# Shaping a minibinder against a Gracilibacillus isomerase

The target is a peptidyl-prolyl cis-trans isomerase from Gracilibacillus, possibly a single domain of it, and the binder is a 90-residue helical miniprotein. All structures and binding effects here are computational estimates that only experiments could confirm.

Target sequence: MIIQIKGNVKYPITLDPSVWIFDDRKVKLEEGFQDIPPSNHKEIETSIKLNKPSVNNSIKKYNKKELLENSYLMPIKEFIENAEMSENVLEVMLFTQDGSVTITKDQLLNSFLLFSIDGKQIKDQGPAYLYFGDGSNKDNPIKGVKEIKMI

Starting design: GELEKLKRERKNIRKLAKKVEASGDPKLIFAMNIVLLYEVKHLQGVIDNMEDAIEDLEKGEGDESEEERLAKIDKYKYIVLIMSLVLKNQ

The predicted pose of the binder on its target:
Amino acid sequence: MIIQIKGNVKYPITLDPSVWIFDDRKVKLEEGFQDIPPSNHKEIETSIKLNKPSVNNSIKKYNKKELLENSYLMPIKEFIENAEMSENVLEVMLFTQDGSVTITKDQLLNSFLLFSIDGKQIKDQGPAYLYFGDGSNKDNPIKGVKEIKMI
Amino acid sequence: GELEKLKRERKNIRKLAKKVEASGDPKLIFAMNIVLLYEVKHLQGVIDNMEDAIEDLEKGEGDESEEERLAKIDKYKYIVLIMSLVLKNQ
């Protein structure tokens, strides 16, 4: 299943979550969302260091059993930035089977897509569920996201 | 700075994508469309994990049908090839 990104962008792109399982940026769903620090000067000063290598940068070995036992989220900011949306974009529209949802650009950029449940691609209400980075919708994510349109 | 490096890397990846599209090879084009979205700094990690997965699939011990297994191996090999070419062109 694929997710299309289009609208007010220089480069429309198509996301294919099927390879995200091999991406070390993926995060286990059951480990939850960390508290997001408020935007302030401390956050700005630490952001240079904040390619926070709390990500597991030690030797990472492919572990099939772990991948099959867990569900995974993917941070999508870097993918969205490749589309080079116009500076005028303030909101984006998410298209699902049940209609559309409008969110802010910042909500999108800080979001995660659940793309694997217990080691399997999401078939029911797939291809992905969108979780806000602040965890505010962790009990009710936006399901069935198949298109993201920059307005 | 870092922004200029990312822009140069994107430009180089897009140049490779034009060459791949001109080849007319649908498997290369499919792989290139996946790799087109990646920043260079993530490619080696993905390559390493995919190579481990290919090795595991080649053992034939999973629950996949042989057709599914061979298709996964083929797909992953094309993606690894394109990611490796991107790294070599840096």

Target residues are always identified as such; all others belong to the binder. In helix 1, Arg10 and Arg14 form salt bridges with target Glu84. In helix 2, Ile34 rests against target Asp16 and Val19, and Leu37 against target Ile13, Leu15 and Phe79. The following loop, Tyr38 and Glu39, meets target Asp23, Phe79 and Glu78. From helix 3, His42 hydrogen-bonds to target Arg25 and Glu78, while Val46, Asn49, Met50 and Ala53 gather around target Phe22, joined by Tyr76 of helix 4.

Each candidate makes one replacement in the baseline, the best design so far, and is compared with it.

## The end of helix 2 and its loop

Problem: What does p.Tyr38Met do in the loop?

Solution: Predicted binding is far weaker, and Tyr38 stays. Tyrosine lies against target Phe79 and hydrogen-bonds to target Asp23, whereas methionine only grazes target Arg25. Leu37 and Arg14 also lose contacts, suggesting that the ring helps seat this whole region.

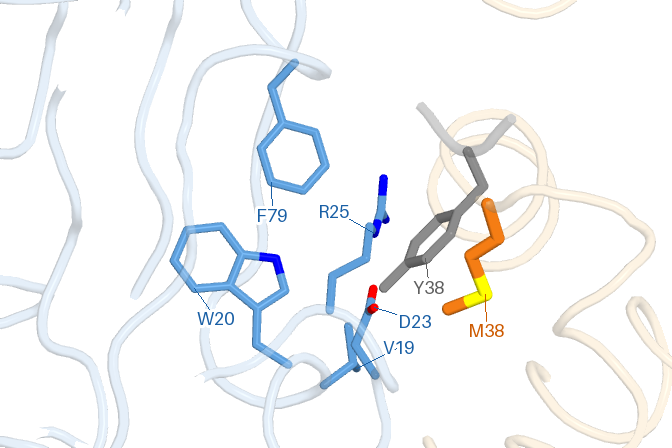
The p.Tyr38Met site with target Asp23, Arg25 and Phe79, showing the old side chain in gray, the new in orange and target residues in blue. Each close-up shows one of several predicted models, with close polar atoms joined by dashes; the discussion ignores those that don't recur across predictions.

Problem: How does the neighboring p.Glu39Tyr fare?

Solution: The modelled interface deteriorates sharply, so Glu39 remains. Glutamate sits near the like charges of target Glu78 and Glu81. Tyrosine removes that charge and hydrogen-bonds to target Asn82, but the binder repositions and Tyr38 loses its hold on target Asp23 and Phe79. The ring may be too bulky here.

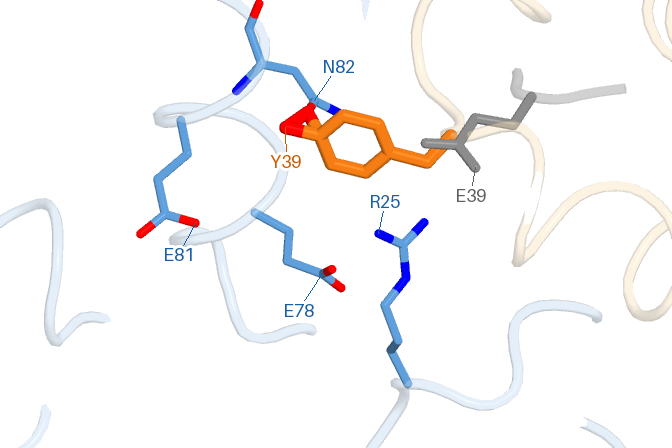
The p.Glu39Tyr site with target Glu78, Glu81 and Asn82.

Problem: What follows from p.Leu37Gly in helix 2?

Solution: This candidate outperforms in silico and becomes the baseline. Leucine's contacts with target Ile13, Leu15 and Phe79 disappear, while the backbone hydrogen bond to target Asn82 survives. Phe30 now reaches target Ile2, Ile34 meets target Thr14, and Asn33 forms a backbone-to-backbone hydrogen bond with that threonine.

Removing the side chain probably lets helix 2 settle against the target's strand. That apparently outweighs the losses, which include hydrogen bonds from Tyr38 to target Asp23 and from Asn49 to target Asp24.

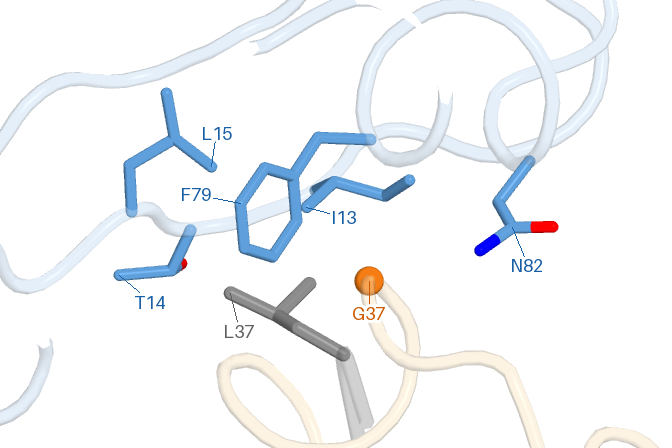
The p.Leu37Gly site with target Ile13, Thr14, Leu15, Phe79 and Asn82.

## Along helices 2 and 3

Problem: Does p.Asp48Glu matter in helix 3?

Solution: Predicted binding is about the same, and the baseline stands. Neither aspartate nor the longer glutamate touches the target consistently.

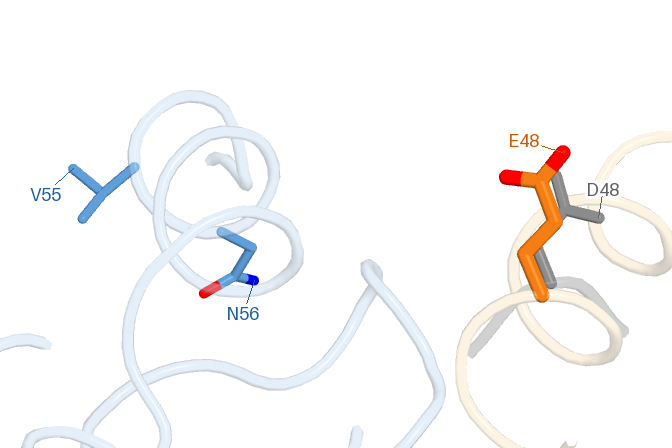
The p.Asp48Glu site with target Val55 and Asn56.

Problem: What about the uncharged p.Asp48Gln?

Solution: The modelled interaction holds level, and Asp48 is kept. Glutamine also finds no lasting partner, so charge seems unimportant here.

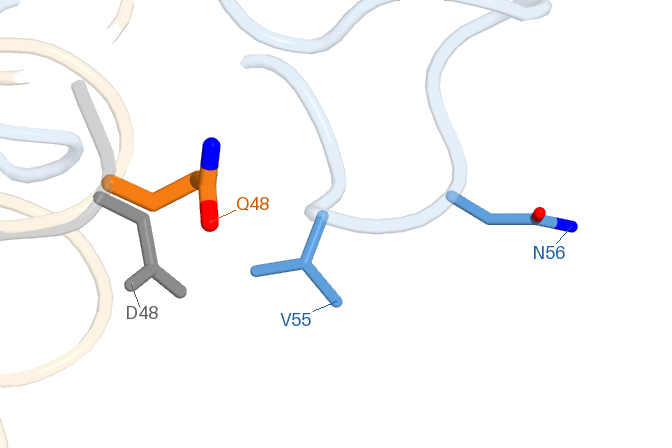
The p.Asp48Gln site with target Val55 and Asn56.

Problem: What is the effect of p.Leu36Val in helix 2?

Solution: It is computed to be neutral and is not adopted. Both side chains merely brush target Pro12, Ile13 and Asn82, so shortening this one probably sacrifices little.

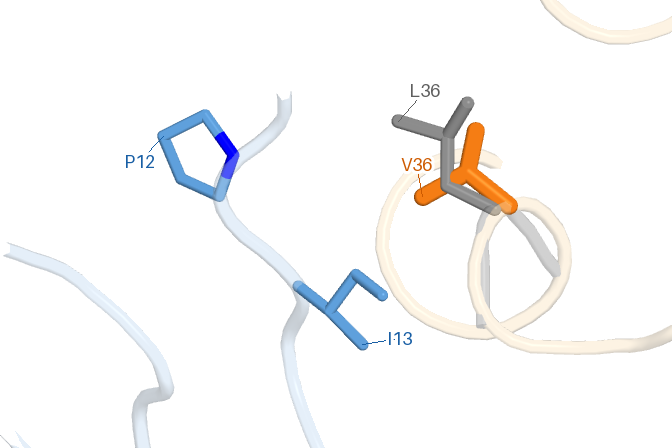
The p.Leu36Val site with target Pro12 and Ile13.

Problem: How does helix 3 respond to p.Ala53Val?

Solution: The modelled interaction gets weaker, and Ala53 stays. Valine keeps alanine's contact with target Phe22 and adds target Tyr62, so the contacts alone do not explain the loss. Its branched side chain may crowd the site, and valine also suits helices less well than alanine.

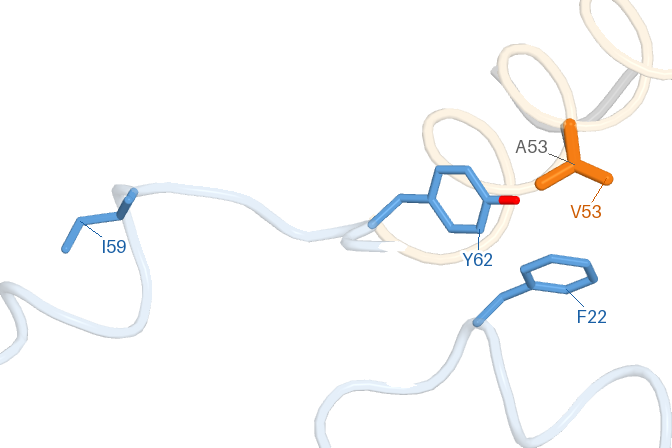
The p.Ala53Val site with target Phe22 and Tyr62.

Problem: One turn earlier, what does p.Asn49Met do?

Solution: The candidate ties with the baseline in silico and is set aside. Asparagine touches target Phe22 and hydrogen-bonds to its backbone. Methionine gives up that bond but lies against both target Phe22 and Tyr62, plausibly an even trade.

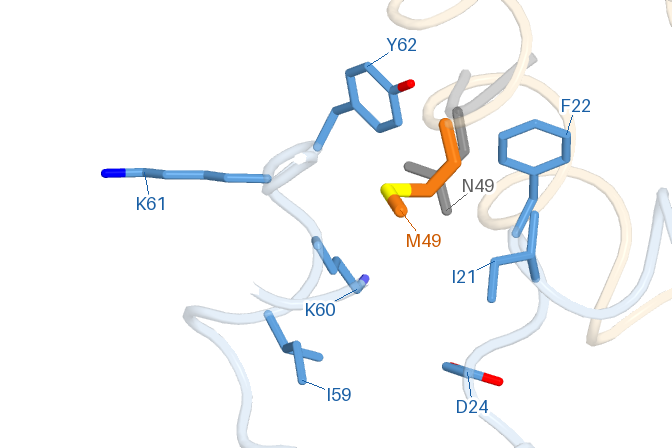
The p.Asn49Met site with target Phe22, Asp24 and Tyr62.

Problem: Does p.Glu61Gln register in the loop after helix 3?

Solution: Predicted binding hardly moves, and Glu61 remains. Neither the acid nor the amide engages the target reliably.

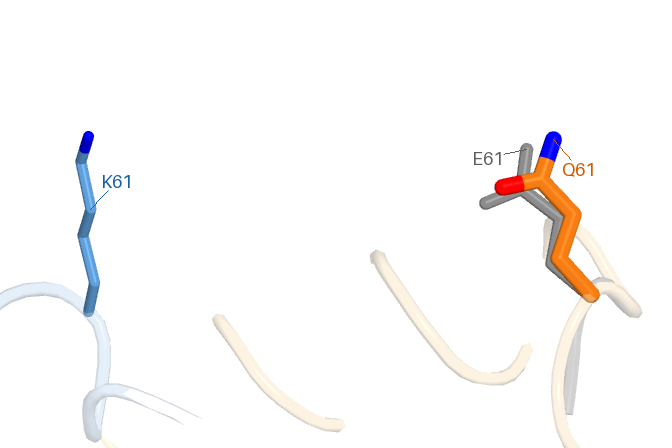
The p.Glu61Gln site with target Lys61.

Problem: What happens when p.Ile34Asn puts a polar group on helix 2?

Solution: The modelled interface fares about equally, so Ile34 stays. Isoleucine touches target Thr14 and Asp16; asparagine keeps only the latter. Phe30 leaves target Ile2, and the salt bridge to target Glu84 passes from Arg14 to Arg10, suggesting some flexibility in how this edge fits.

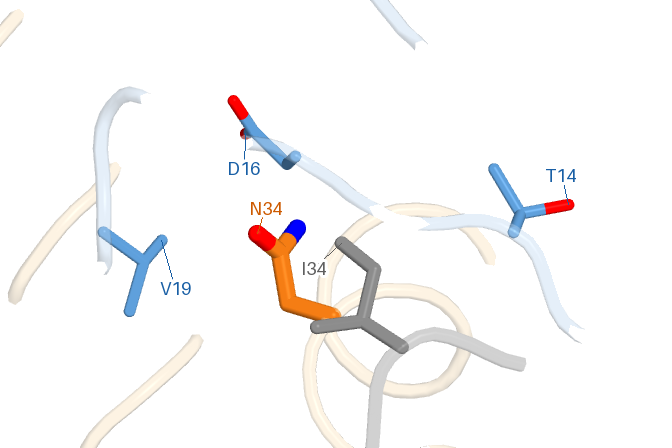
The p.Ile34Asn site with target Thr14 and Asp16.

## Around target Asn82 and Phe22

Problem: Back in the loop after helix 2, how does p.Glu39Asp fare?

Solution: Predicted binding is stronger, and Asp39 joins Gly37 in the baseline. The shorter acid remains near target Glu78 but is no longer close to target Glu81. It hydrogen-bonds to target Asn82, while the Gly37 backbone loses its bond to that residue.

Tyrosine also bonded to target Asn82, yet did badly in the earlier design, so that bond alone cannot be enough. Aspartate probably offers it in a compact form, with less repulsion than glutamate.

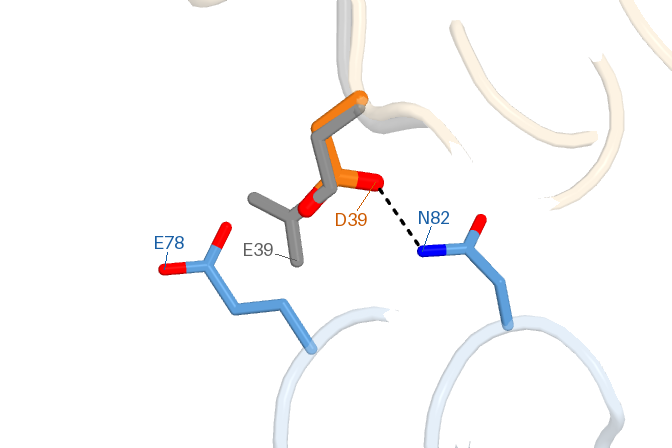
The p.Glu39Asp site with target Glu78 and Asn82.

Problem: What does p.Arg14Met change in helix 1?

Solution: The replacement is computed to be neutral, and Arg14 stays. Methionine preserves the contact with target Tyr11 but loses the salt bridge to target Glu84 and the hydrogen bond to the backbone of target Asn82. Arg10 takes over that backbone bond, perhaps compensating.

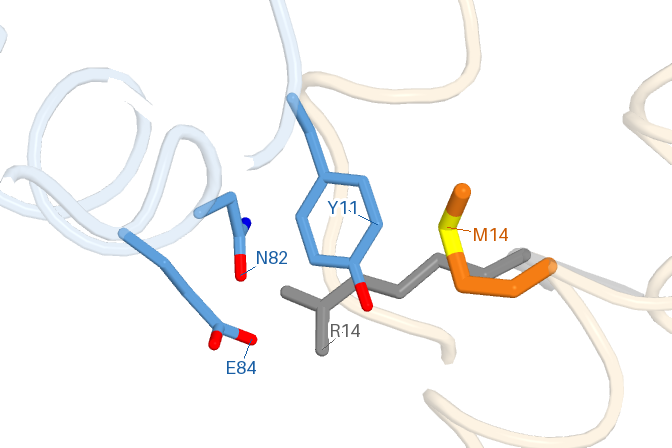
The p.Arg14Met site with target Tyr11, Asn82 and Glu84.

Problem: What does a positive charge bring in p.Asn49Arg?

Solution: The modelled interaction is essentially unchanged, and Asn49 is retained. Arginine reproduces both the contact with target Phe22 and the bond to its backbone. A salt bridge appears between Asp56 and target Lys64, without evident benefit.

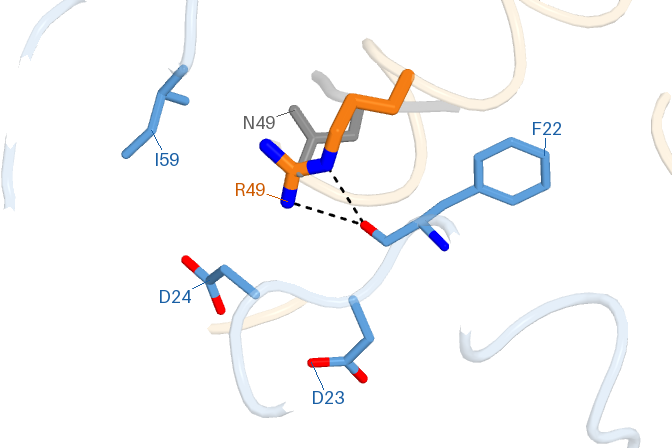
The p.Asn49Arg site with target Phe22, Asp23 and Asp24.

Problem: How does helix 1 take p.Arg10Asn?

Solution: This candidate matches the baseline in silico and is not carried forward. Asparagine loses arginine's packing against target Asn82 but still hydrogen-bonds to it, which may be sufficient.

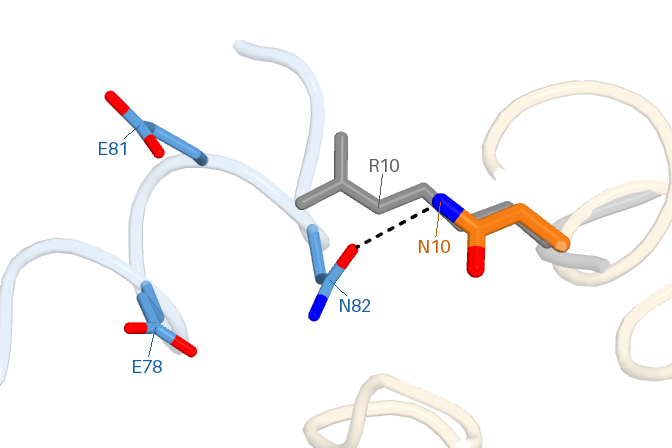
The p.Arg10Asn site with target Glu78, Glu81 and Asn82.

Problem: What comes of p.Tyr76Glu in helix 4?

Solution: Predicted binding stays level, and Tyr76 remains. Glutamate also touches target Phe22, presumably through its methylene groups, so an aromatic ring seems unnecessary here.

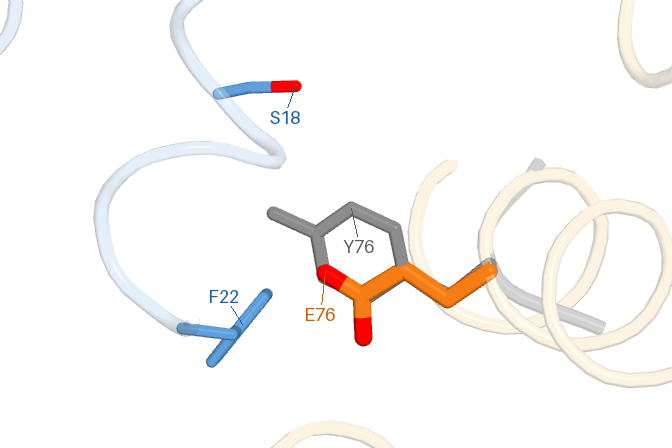
The p.Tyr76Glu site with target Ser18 and Phe22.

## Facing the target's strand

Problem: How does p.Arg14Leu compare in helix 1?

Solution: The modelled interface neither improves nor deteriorates appreciably, and Arg14 is kept. Like methionine, leucine retains target Tyr11 and drops the polar contacts, while Arg10 bonds to the backbone of target Asn82. Together, these candidates suggest that the Arg14 salt bridge is dispensable.

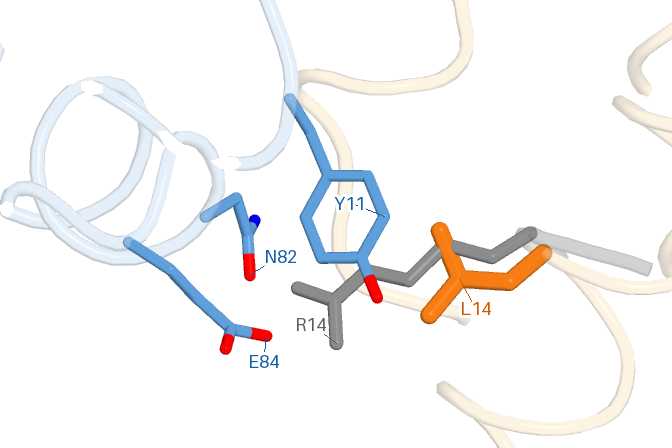
The p.Arg14Leu site with target Tyr11, Asn82 and Glu84.

Problem: Does side-chain shape matter in p.Ile34Leu?

Solution: Predicted binding is much the same, leaving Ile34 in place. Leucine keeps target Asp16 and loses target Thr14, which Phe30 picks up. As with asparagine, neighboring contacts seem to adjust.

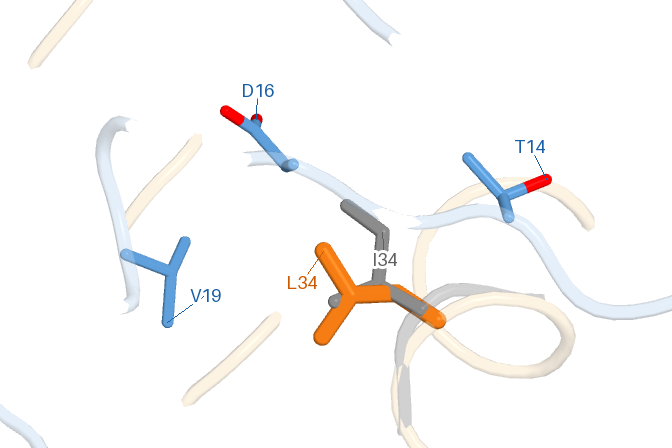
The p.Ile34Leu site with target Thr14 and Asp16.

Problem: What does p.Gly37Lys do to helix 2?

Solution: It underperforms in silico, and Gly37 stays. Where glycine only skims the surface, lysine presses against target Ile13, Thr14 and Phe79 and hydrogen-bonds to that threonine. Yet Phe30 loses target Ile2, and Arg10 loses its bond to target Asn82.

Contacts from the Leu37 design return, including Ile34 with target Val19 and Tyr38 with target Asp23. Either large side chain appears to prop helix 2 in a less favorable position.

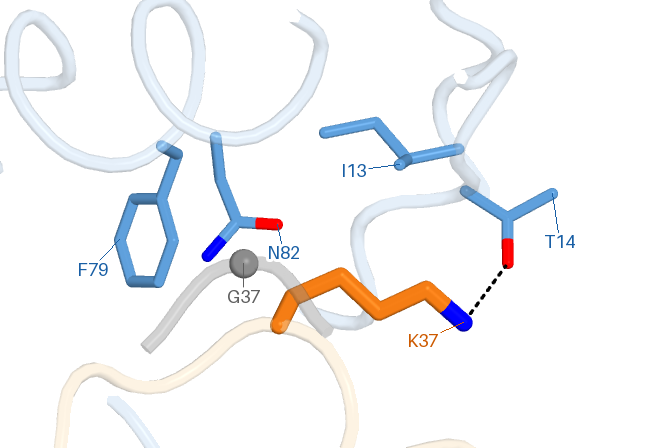
The p.Gly37Lys site with target Ile13, Thr14, Phe79 and Asn82.

## The interface as a whole

The best design carries p.Leu37Gly and p.Glu39Asp. It far outperforms the starting design in silico, and its interface is predicted with confidence.

Final design: GELEKLKRERKNIRKLAKKVEASGDPKLIFAMNIVLGYDVKHLQGVIDNMEDAIEDLEKGEGDESEEERLAKIDKYKYIVLIMSLVLKNQ

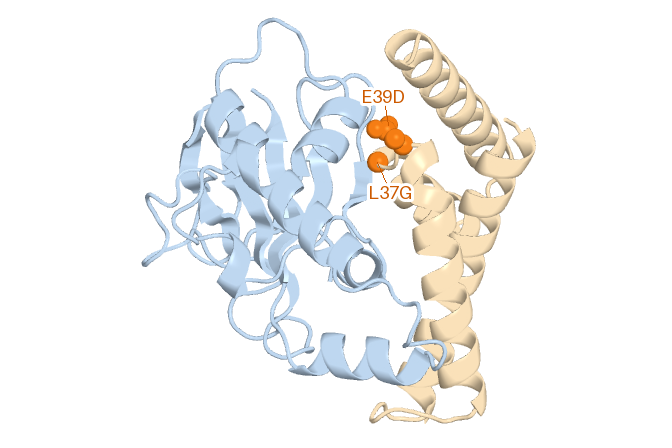
The final complex, with the target pale blue, the binder pale orange and the changed side chains at positions 37 and 39 as orange spheres.

The predictions favor a close fit at binder positions 37 to 39. Glycine at 37 appears to let Phe30 reach target Ile2 and Asn33 bond to the backbone of target Thr14. Tyrosine at 38 lies against target Phe79, and a short acid at 39 bonds to target Asn82.

Around target Phe22, they favor a small residue at 53, accompanied by Val46 and Met50. Those latter residues were never varied, nor were His42, which bonds to target Arg25 and Glu78, and Lys75, which engages target Asp16 and Ser18, so their importance is inferred from contacts alone. Positions 10, 14, 34, 36, 49 and 76 tolerate the alternatives tried, while 48 and 61 lie outside the interface.

The models argue against large side chains at 37, methionine in place of the ring at 38, a bulky aromatic at 39 and valine at 53. On this target, they favor side chains that leave the helices room to settle, even when a larger one would touch more.